Designing a minibinder for a Trm112 family protein

The target is a Trm112 family protein from Planctomycetia, or possibly one domain of it: MAETDQAWRLLVCPKTQAALVYCGDGLVSSDPQCRLKYPVVGGIPRLIVDEAEQLTQEAWQAVLAKYRK

The starting minibinder is: SELEKLIIIFIQIILNAESKERVRKAEKLIYEEFSSKRIINFLLKLIKLVKKDINEAERITLEFFEELGMPDYLIELVKKLFKTKRKIMLANQ

In silico complex, binder last:
Amino acid sequence: MAETDQAWRLLVCPKTQAALVYCGDGLVSSDPQCRLKYPVVGGIPRLIVDEAEQLTQEAWQAVLAKYRK
Amino acid sequence: SELEKLIIIFIQIILNAESKERVRKAEKLIYEEFSSKRIINFLLKLIKLVKKDINEAERITLEFFEELGMPDYLIELVKKLFKTKRKIMLANQ
């Protein structure tokens, strides 16, 4: 997992370049102004802005509190 | 899996080609994770092309993925990722 984990950690938000937080079914931008969630489907991160879900401030804070290391 | 590693590193290259730091880290991972010269050469060529000629970068990626027998949903992901990259490049001008 360490080698794959390193590759995943290099991924950044395509819109803002902010770090992403892995939440199991998605990668969530750590930029509080962005708050986009990108889907992870079949183990593949779909870093496509048009497919991203815009999280509310509250949902975004909850994801970061739960999954951010 | 090797397929998942290829896709993750490919995404990394497309999205982060402008960062010398992230390119250097991607190059290190390419040599660490792959032994296939075909895969290594494709990824290194892609690093050089993304900034220089994004249309050619997309062409060689689609050609390579089709040669590997990638399913249609991954071919569509490639096309969408390049579309997103073009939007990012335009927005940063």
């Amino acid at each position: 997992m360490a080698e794959t984990d390193q590759a995943w950690r290099l991924l950044v938000c395509p819109k803002t370049q902010a770090a992403l937080v892995y939440c199991g079914d998605g990668l969530v931008s750590s930029d509080p102004q962005c708050r986009l969630k990108y889907p992870v489907v079949g183990g593949i991160p779909r870093l496509i802005v048009d497919e991203a879900e815009q999280l509310t401030q509250e949902a975004w804070q909850a994801v970061l509190a739960k999954y951010r290391k | 899996s090797e397929l998942e590693k290829l896709i993750i590193i490919f995404i990394q290259i497309i999205l982060n080609a402008e960062s010398k730091e992230r390119v250097r880290k991607a190059e290190k991972l390419i040599y660490e994770e792959f032994s296939s010269k075909r895969i290594i050469n494709f990824l290194l060529k892609l690093i050089k092309l993304v900034k220089k000629d994004i249309n050619e970068a997309e062409r060689i990626t689609l050609e390579f993925f089709e040669e590997l027998g990638m399913p249609d949903y991954l071919i569509e992901l490639v096309k969408k990722l390049f579309k997103t990259k073009r939007k990012i490049m335009l927005a940063n001008q």

All structures and binding effects described here are computed predictions, and none has been measured.

Problem: Imagine changing the starting binder's Glu4 to Tyr, in helix 1, and Asn41 to Lys, in helix 3. How would its affinity compare?

Solution: Predicted affinity is higher, and this candidate becomes the running best, with both substitutions kept. Glu4 only grazes the target's Gly42 to Ile44 loop. Tyrosine offers a broad ring and a hydroxyl, and it packs against target Gly43 and Ile44 while hydrogen bonding to Trp8 and the Gly43 backbone. Position 41 makes no lasting contact either way, so tyrosine is the likelier contributor.

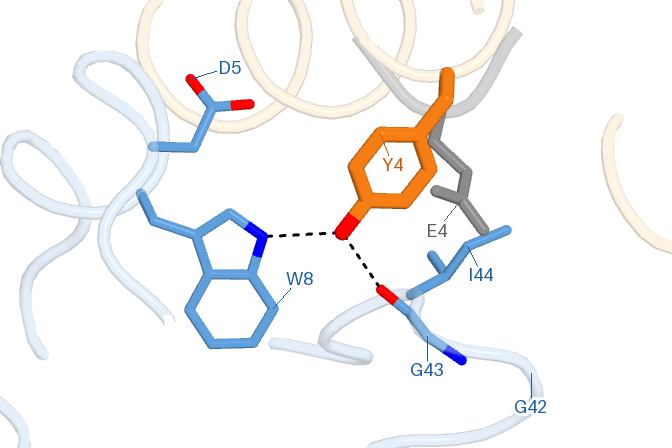
Glu4 to Tyr near target Trp8, Gly43 and Ile44, with the old side chain gray, the new one orange and target residues blue. Here and below, any dashes link polar atoms that lie close in one sampled model; a bond that most other predictions lack is treated as absent in the text.

Problem: If we introduce Leu29 to Ser in helix 2 and Ile88 to Trp in helix 5, should the binder improve?

Solution: No, a decline is predicted. Leu29 rests against target Gln6, Ala7 and Leu10, whereas little serine only brushes Arg9 and Leu10. Tryptophan, for all its size, hardly reaches the target Pro14 that Ile88 covers. Binder Ile11 also leaves target Pro45. Either substitution could be costly, since both give up nonpolar packing.

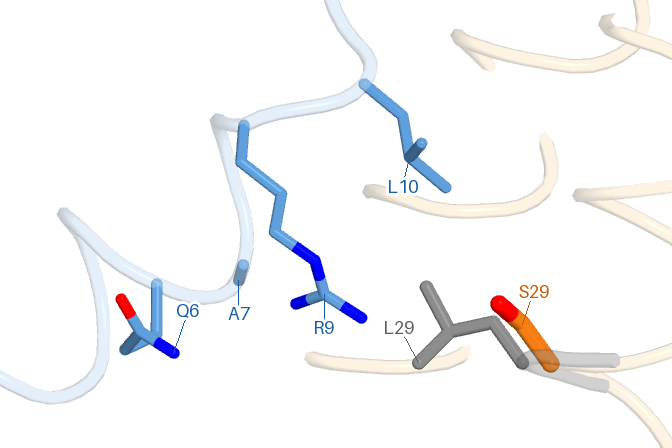
Leu29 to Ser beside target Gln6, Ala7, Arg9 and Leu10.

Problem: Should we prioritize a candidate with Ile7 to Lys in helix 1 and Thr84 to Lys in helix 5?

Solution: No, predicted binding falls. Lys7 still lies against target Ile44, but brings a charge to a nonpolar neighbor. Lys84 keeps threonine's packing on target Ile48 and trades its hydrogen bond with the Val49 backbone for a salt bridge to Asp50. Binder Lys87 loses its own bridge to Asp50, so that pairing has merely moved. Binder Asn16 also loses its hydrogen bond to the target Leu10 backbone.

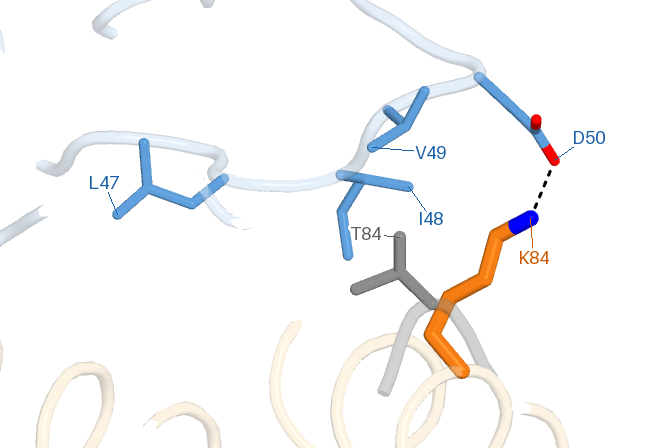
Thr84 to Lys beside target Ile48, Val49 and Asp50.

Problem: Would a candidate with Asn16 to Glu, in helix 1, outcompete the running best?

Solution: No, it is predicted to lose by a wide margin, and no reliable binding arrangement emerges. The Asn16 amide can donate a hydrogen bond, which suits its partner, the backbone of target Leu10. Glutamate cannot ordinarily donate one, and would probably hold an unpaired charge against a largely nonpolar stretch.

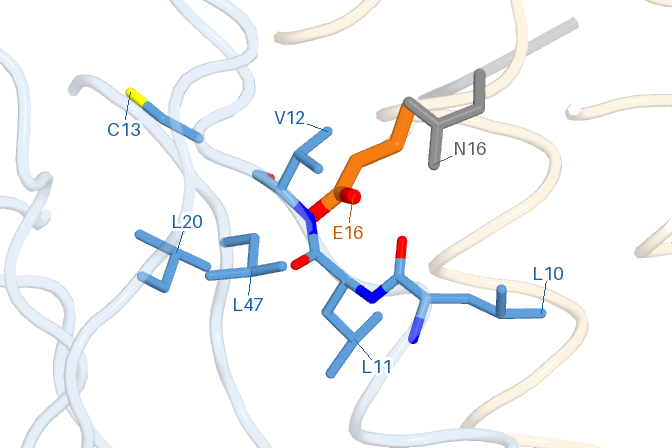
Asn16 to Glu, overlaid on the earlier design's pose, near target Leu10, Leu11 and Val12.

Problem: Is binding preserved if we return Tyr4 to Glu in helix 1?

Solution: No, predicted binding is reduced. The hydrogen bonds to target Trp8 and Gly43 vanish, and glutamate just skims Gly42 and Ile44. Because binder Lys41 stays in place, this comparison isolates a benefit from the tyrosine.

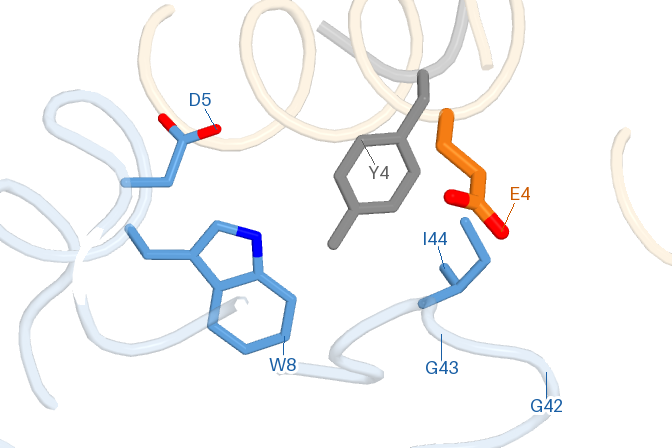
Tyr4 to Glu near target Trp8, Gly42, Gly43 and Ile44.

Problem: What would you expect from Leu15 to Arg in helix 1 together with Lys87 to Phe in helix 5?

Solution: Expect much weaker binding, as the modelled complex has no dependable arrangement. Leu15 sits against target Pro14 and Leu47, a greasy spot that probably suits arginine poorly. Phenylalanine cannot replace the salt bridge from Lys87 to target Asp50. We cannot say which matters more.

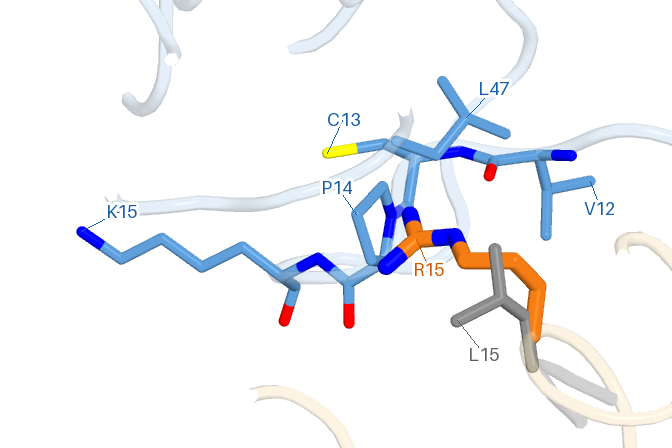
Leu15 to Arg, overlaid on the earlier design's pose, near target Pro14, Lys15 and Leu47.

Problem: Imagine a candidate differing from the running best only by Asn16 to Tyr in helix 1 and Leu81 to Tyr in helix 5. How would its affinity compare?

Solution: Predicted affinity is far lower. Tyr16 exchanges the hydrogen bond to target Leu10 for one to the Val12 backbone, and packs on Leu11 and Val12. Tyr81 keeps leucine's contact with target Ile48 and hydrogen bonds to the Pro45 and Leu47 backbone. Yet binder Ile11, Leu15 and Arg22 lose hold of target Leu47, Pro14 and Val12, respectively. The bulky rings may make their contacts at their neighbors' expense.

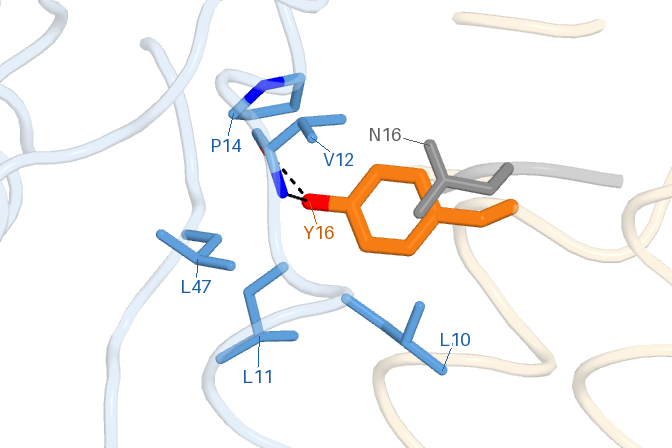
Asn16 to Tyr among target Leu10, Leu11, Val12, Pro14 and Leu47.

Problem: If we introduce Tyr4 to Leu in helix 1 and Arg22 to Tyr in helix 2, should we expect an improvement?

Solution: No, expect a steep decline in modelled binding. Leucine has no hydroxyl for tyrosine's hydrogen bonds and scarcely meets target Gly43 and Ile44. Tyr22 packs on target Leu10, abandoning the Val12 that arginine covers. Binder Gln12 gains a hydrogen bond to the target Ala7 backbone, apparently too little to compensate.

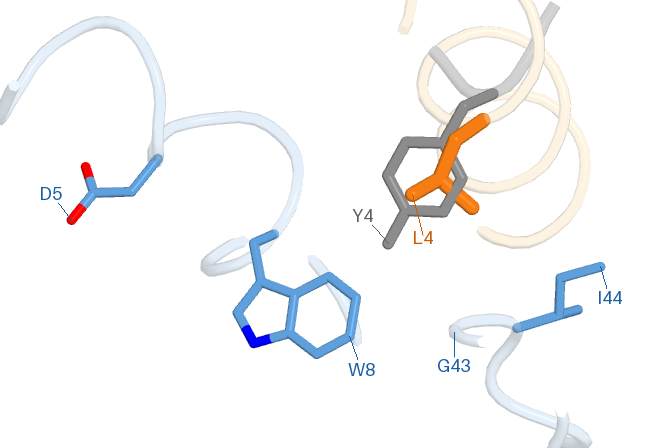
Tyr4 to Leu near target Trp8, Gly43 and Ile44.

Problem: Does Asn16 to Asp, in helix 1, deserve priority?

Solution: No, predicted binding falls sharply, leaving no trustworthy pose. Aspartate is almost the same size as asparagine, so bulk is an unlikely explanation. More probably the trouble is a negative charge in place of the amide that bonds to the target Leu10 backbone.

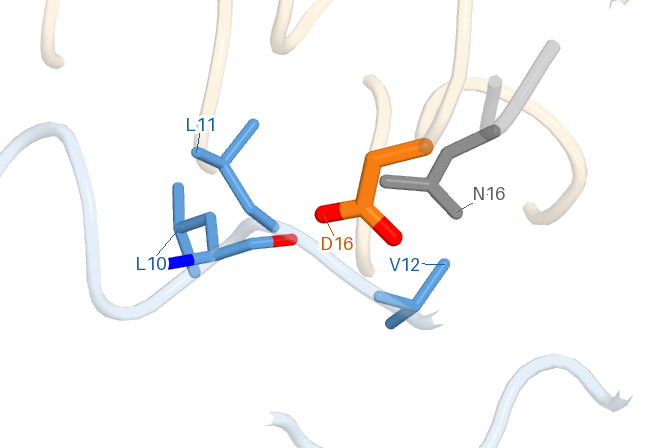
Asn16 to Asp beside target Leu10, Leu11 and Val12.

Problem: Would Asn16 to Lys, at the same helix 1 position, outcompete the running best?

Solution: No, it is expected to lose heavily, again without a credible docked structure. Lysine can donate hydrogen bonds, but it is long and charged. Together with glutamate and aspartate, it suggests that the surface around target Leu10 tolerates neither sign of charge here.

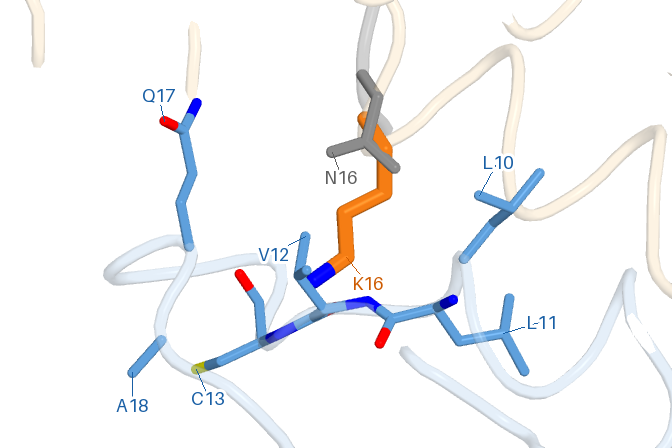
Asn16 to Lys, overlaid on the earlier design's pose, near target Leu10, Val12 and Gln17.

Problem: Is binding preserved with Glu76 to Tyr in helix 5?

Solution: No, it is reduced in the prediction. Glu76 forms a salt bridge with target Arg46, while neutral tyrosine finds no stable partner. Binder Arg22 gains a hydrogen bond to target Gln17, but binder Ile11 slips off target Leu47. The lost charge pair is the simplest explanation.

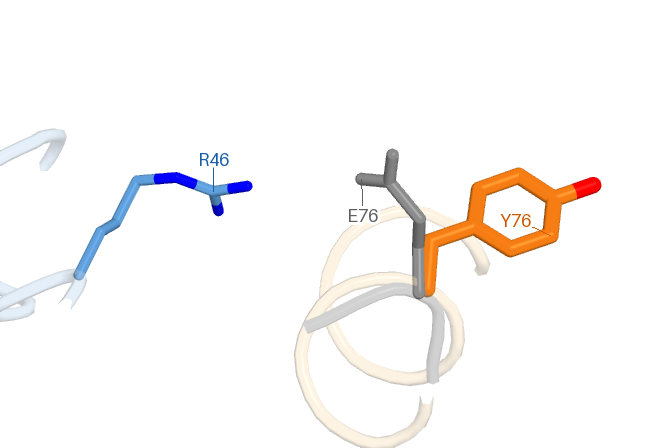
Glu76 to Tyr near target Arg46.

Problem: What would you expect from Arg22 to Asn in helix 2?

Solution: Expect much weaker predicted binding. Arginine's long side chain lies against target Val12, and the shorter asparagine makes no sustained contact. Binder Ile11 and Leu29 also lose their packing on target Pro45 and Gln6, respectively, so arginine may help seat the wider interface.

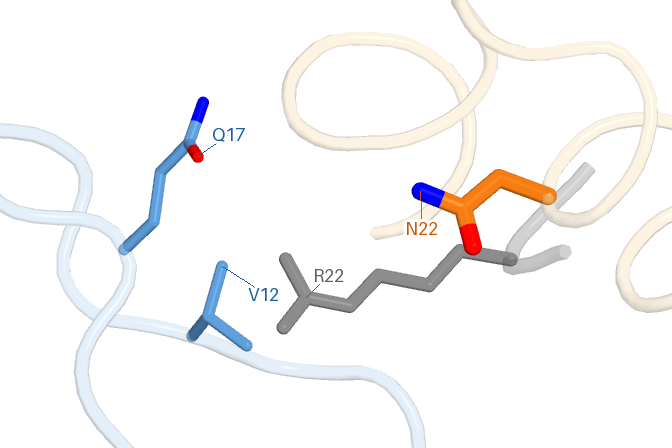
Arg22 to Asn near target Val12 and Gln17.

Problem: Imagine changing only Tyr31 to Lys, in helix 2. How would affinity compare?

Solution: Predicted affinity is far higher, and Lys31 joins Tyr4 and Lys41 in the new running best. Neither side chain at position 31 holds onto the target, so direct contacts do not explain the gain. The binder does shift its pose. Its Lys5 now hydrogen bonds to the target Gly42 backbone and packs on Ile44, and its Ile9 meets target Ala7. Binder Tyr4 gives up its hydrogen bonds to target Trp8 and Gly43. Perhaps the substitution alters how the binder's helices sit together.

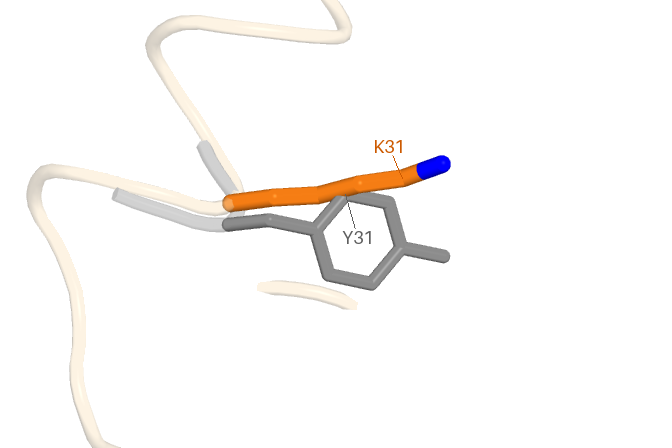
Tyr31 to Lys, with no target residue close enough to draw.

Problem: If we introduce Lys5 to Pro and Gln12 to Glu, both in helix 1, should the binder improve?

Solution: No meaningful change is predicted, and the running best stands. Proline loses lysine's hydrogen bond to target Gly42 but still packs on Ile44. Gln12 hydrogen bonds to the backbone of target Pro45 and Leu47; glutamate packs on both but bonds only to Leu47. Added packing by binder Ile8 on target Ile44, and binder Leu77 on target Ile48, may offset these losses.

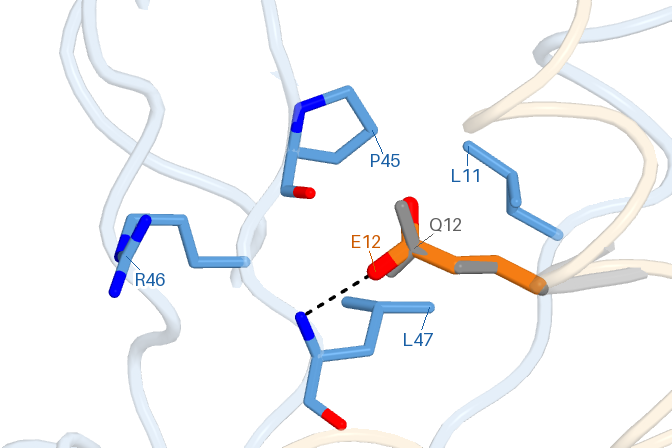
Gln12 to Glu beside target Pro45, Arg46 and Leu47.

Problem: Should we prioritize Glu18 to Asn, in the loop after helix 1, with Arg22 to Lys in helix 2?

Solution: No, predicted binding drops a long way. Glu18 packs on target Gln17, which asparagine only grazes. Lys22 keeps the positive charge but leaves target Val12, and also just brushes Gln17. The pose moves, and binder Lys5 and Ile9 lose their recently gained contacts. Charge alone may not replace arginine's reach and flat tip, although the loop substitution could share the blame.

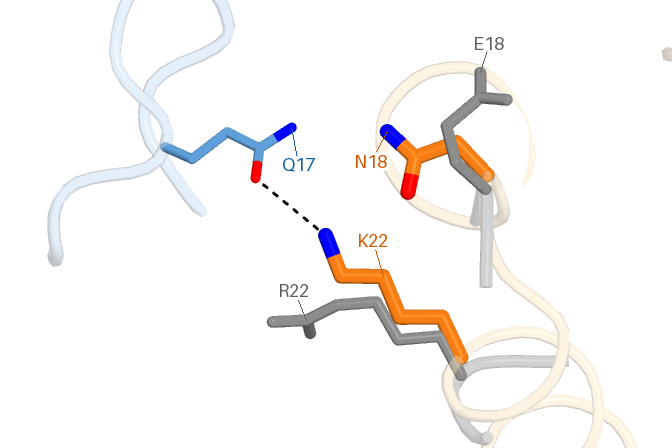
Arg22 to Lys and Glu18 to Asn near target Gln17, with the old binder overlaid on the new pose.

Problem: Would Ala17 to Leu, in that same loop, with Thr84 to Asn in helix 5, outcompete the running best?

Solution: No, it is predicted to trail far behind. Position 17 has no regular target contact before or after. Threonine's branched, partly nonpolar side chain fits against target Ile48 and Val49, which the more polar asparagine hardly reaches. The binder again moves, losing the same Lys5 and Ile9 contacts. Position 84 is the more visible suspect, but an indirect effect of Leu17 remains possible.

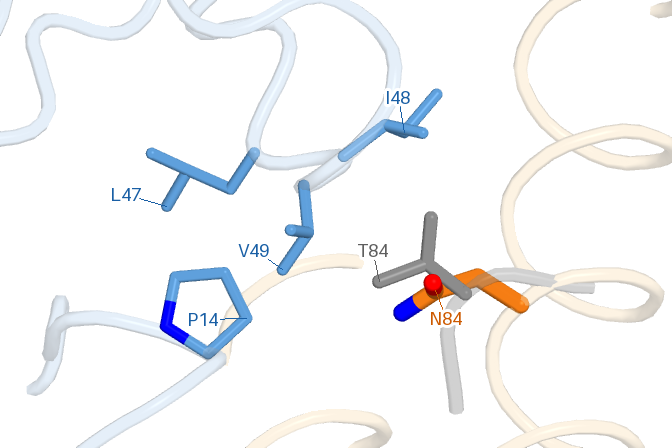
Thr84 to Asn near target Leu47, Ile48 and Val49.

Problem: Is binding preserved with Asn16 to Ser in helix 1 and Leu74 to Asn in helix 5?

Solution: Yes, predicted binding is essentially preserved, and the running best is unchanged. In the current pose, Asn16 packs on target Pro14, whereas Ser16 makes a backbone hydrogen bond to target Gln17. Position 74 only skims target Ile44 with either side chain. A small, neutral residue therefore seems acceptable at position 16, at least in this pose and pairing.

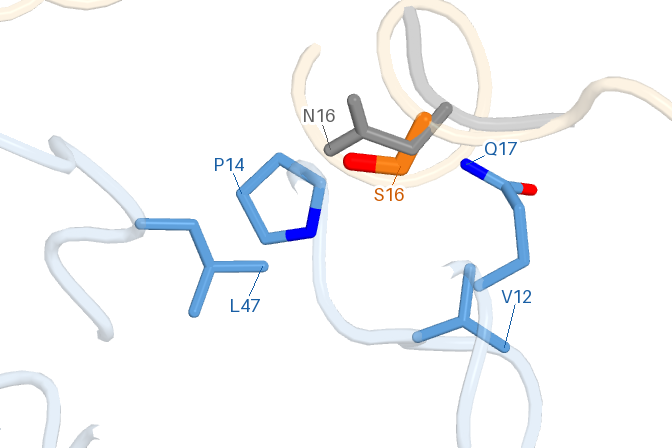
Asn16 to Ser near target Val12, Pro14 and Gln17.

The best design overall carries Glu4 to Tyr, Tyr31 to Lys and Asn41 to Lys. It is predicted to bind far better than the starting binder, with a confidently modelled interface.

Its sequence is: SELYKLIIIFIQIILNAESKERVRKAEKLIKEEFSSKRIIKFLLKLIKLVKKDINEAERITLEFFEELGMPDYLIELVKKLFKTKRKIMLANQ

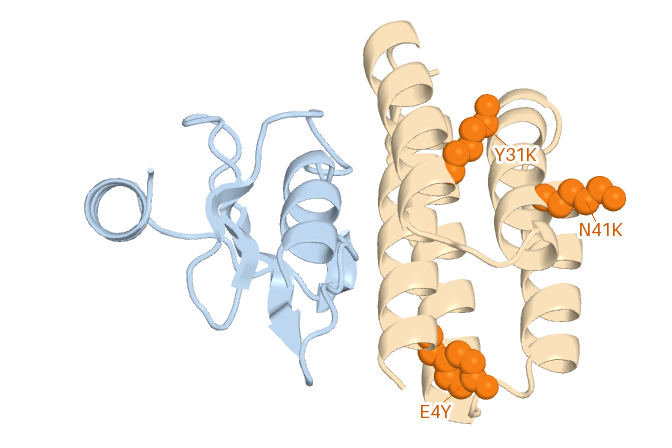
The final complex, with the target pale blue, the binder pale orange and side chains that differ from the start as orange spheres.

What does this target want from a binder? The predictions favor nonpolar cover for its Ala7, Leu10 and Leu11, supplied by binder Ile9, Phe10, Ile13 and Leu29. They also favor close packing on target Leu47, Ile48 and Val49 by binder Leu81 and Thr84, and on target Pro14 by binder Ile88. Around this core, binder Lys5 and Gln12 hydrogen bond to the target backbone, though a candidate changing both fares about as well. Binder Lys80 and Lys87 pair with target Glu51 and Asp50, and in the earlier pose an acidic residue at binder position 76 is favored opposite target Arg46.

The predictions further favor arginine at binder position 22, reaching target Val12, and a small, neutral residue at 16. Tyrosine at 4 helps in the earlier pose, and lysine at 31 helps greatly without a direct contact. They argue against charge at 16 and against shortening Arg22. Less certainly, since the substitutions come in pairs, they discourage charges on nonpolar patches, lost packing at 29, 84 and 88, and bulky rings that displace their neighbors.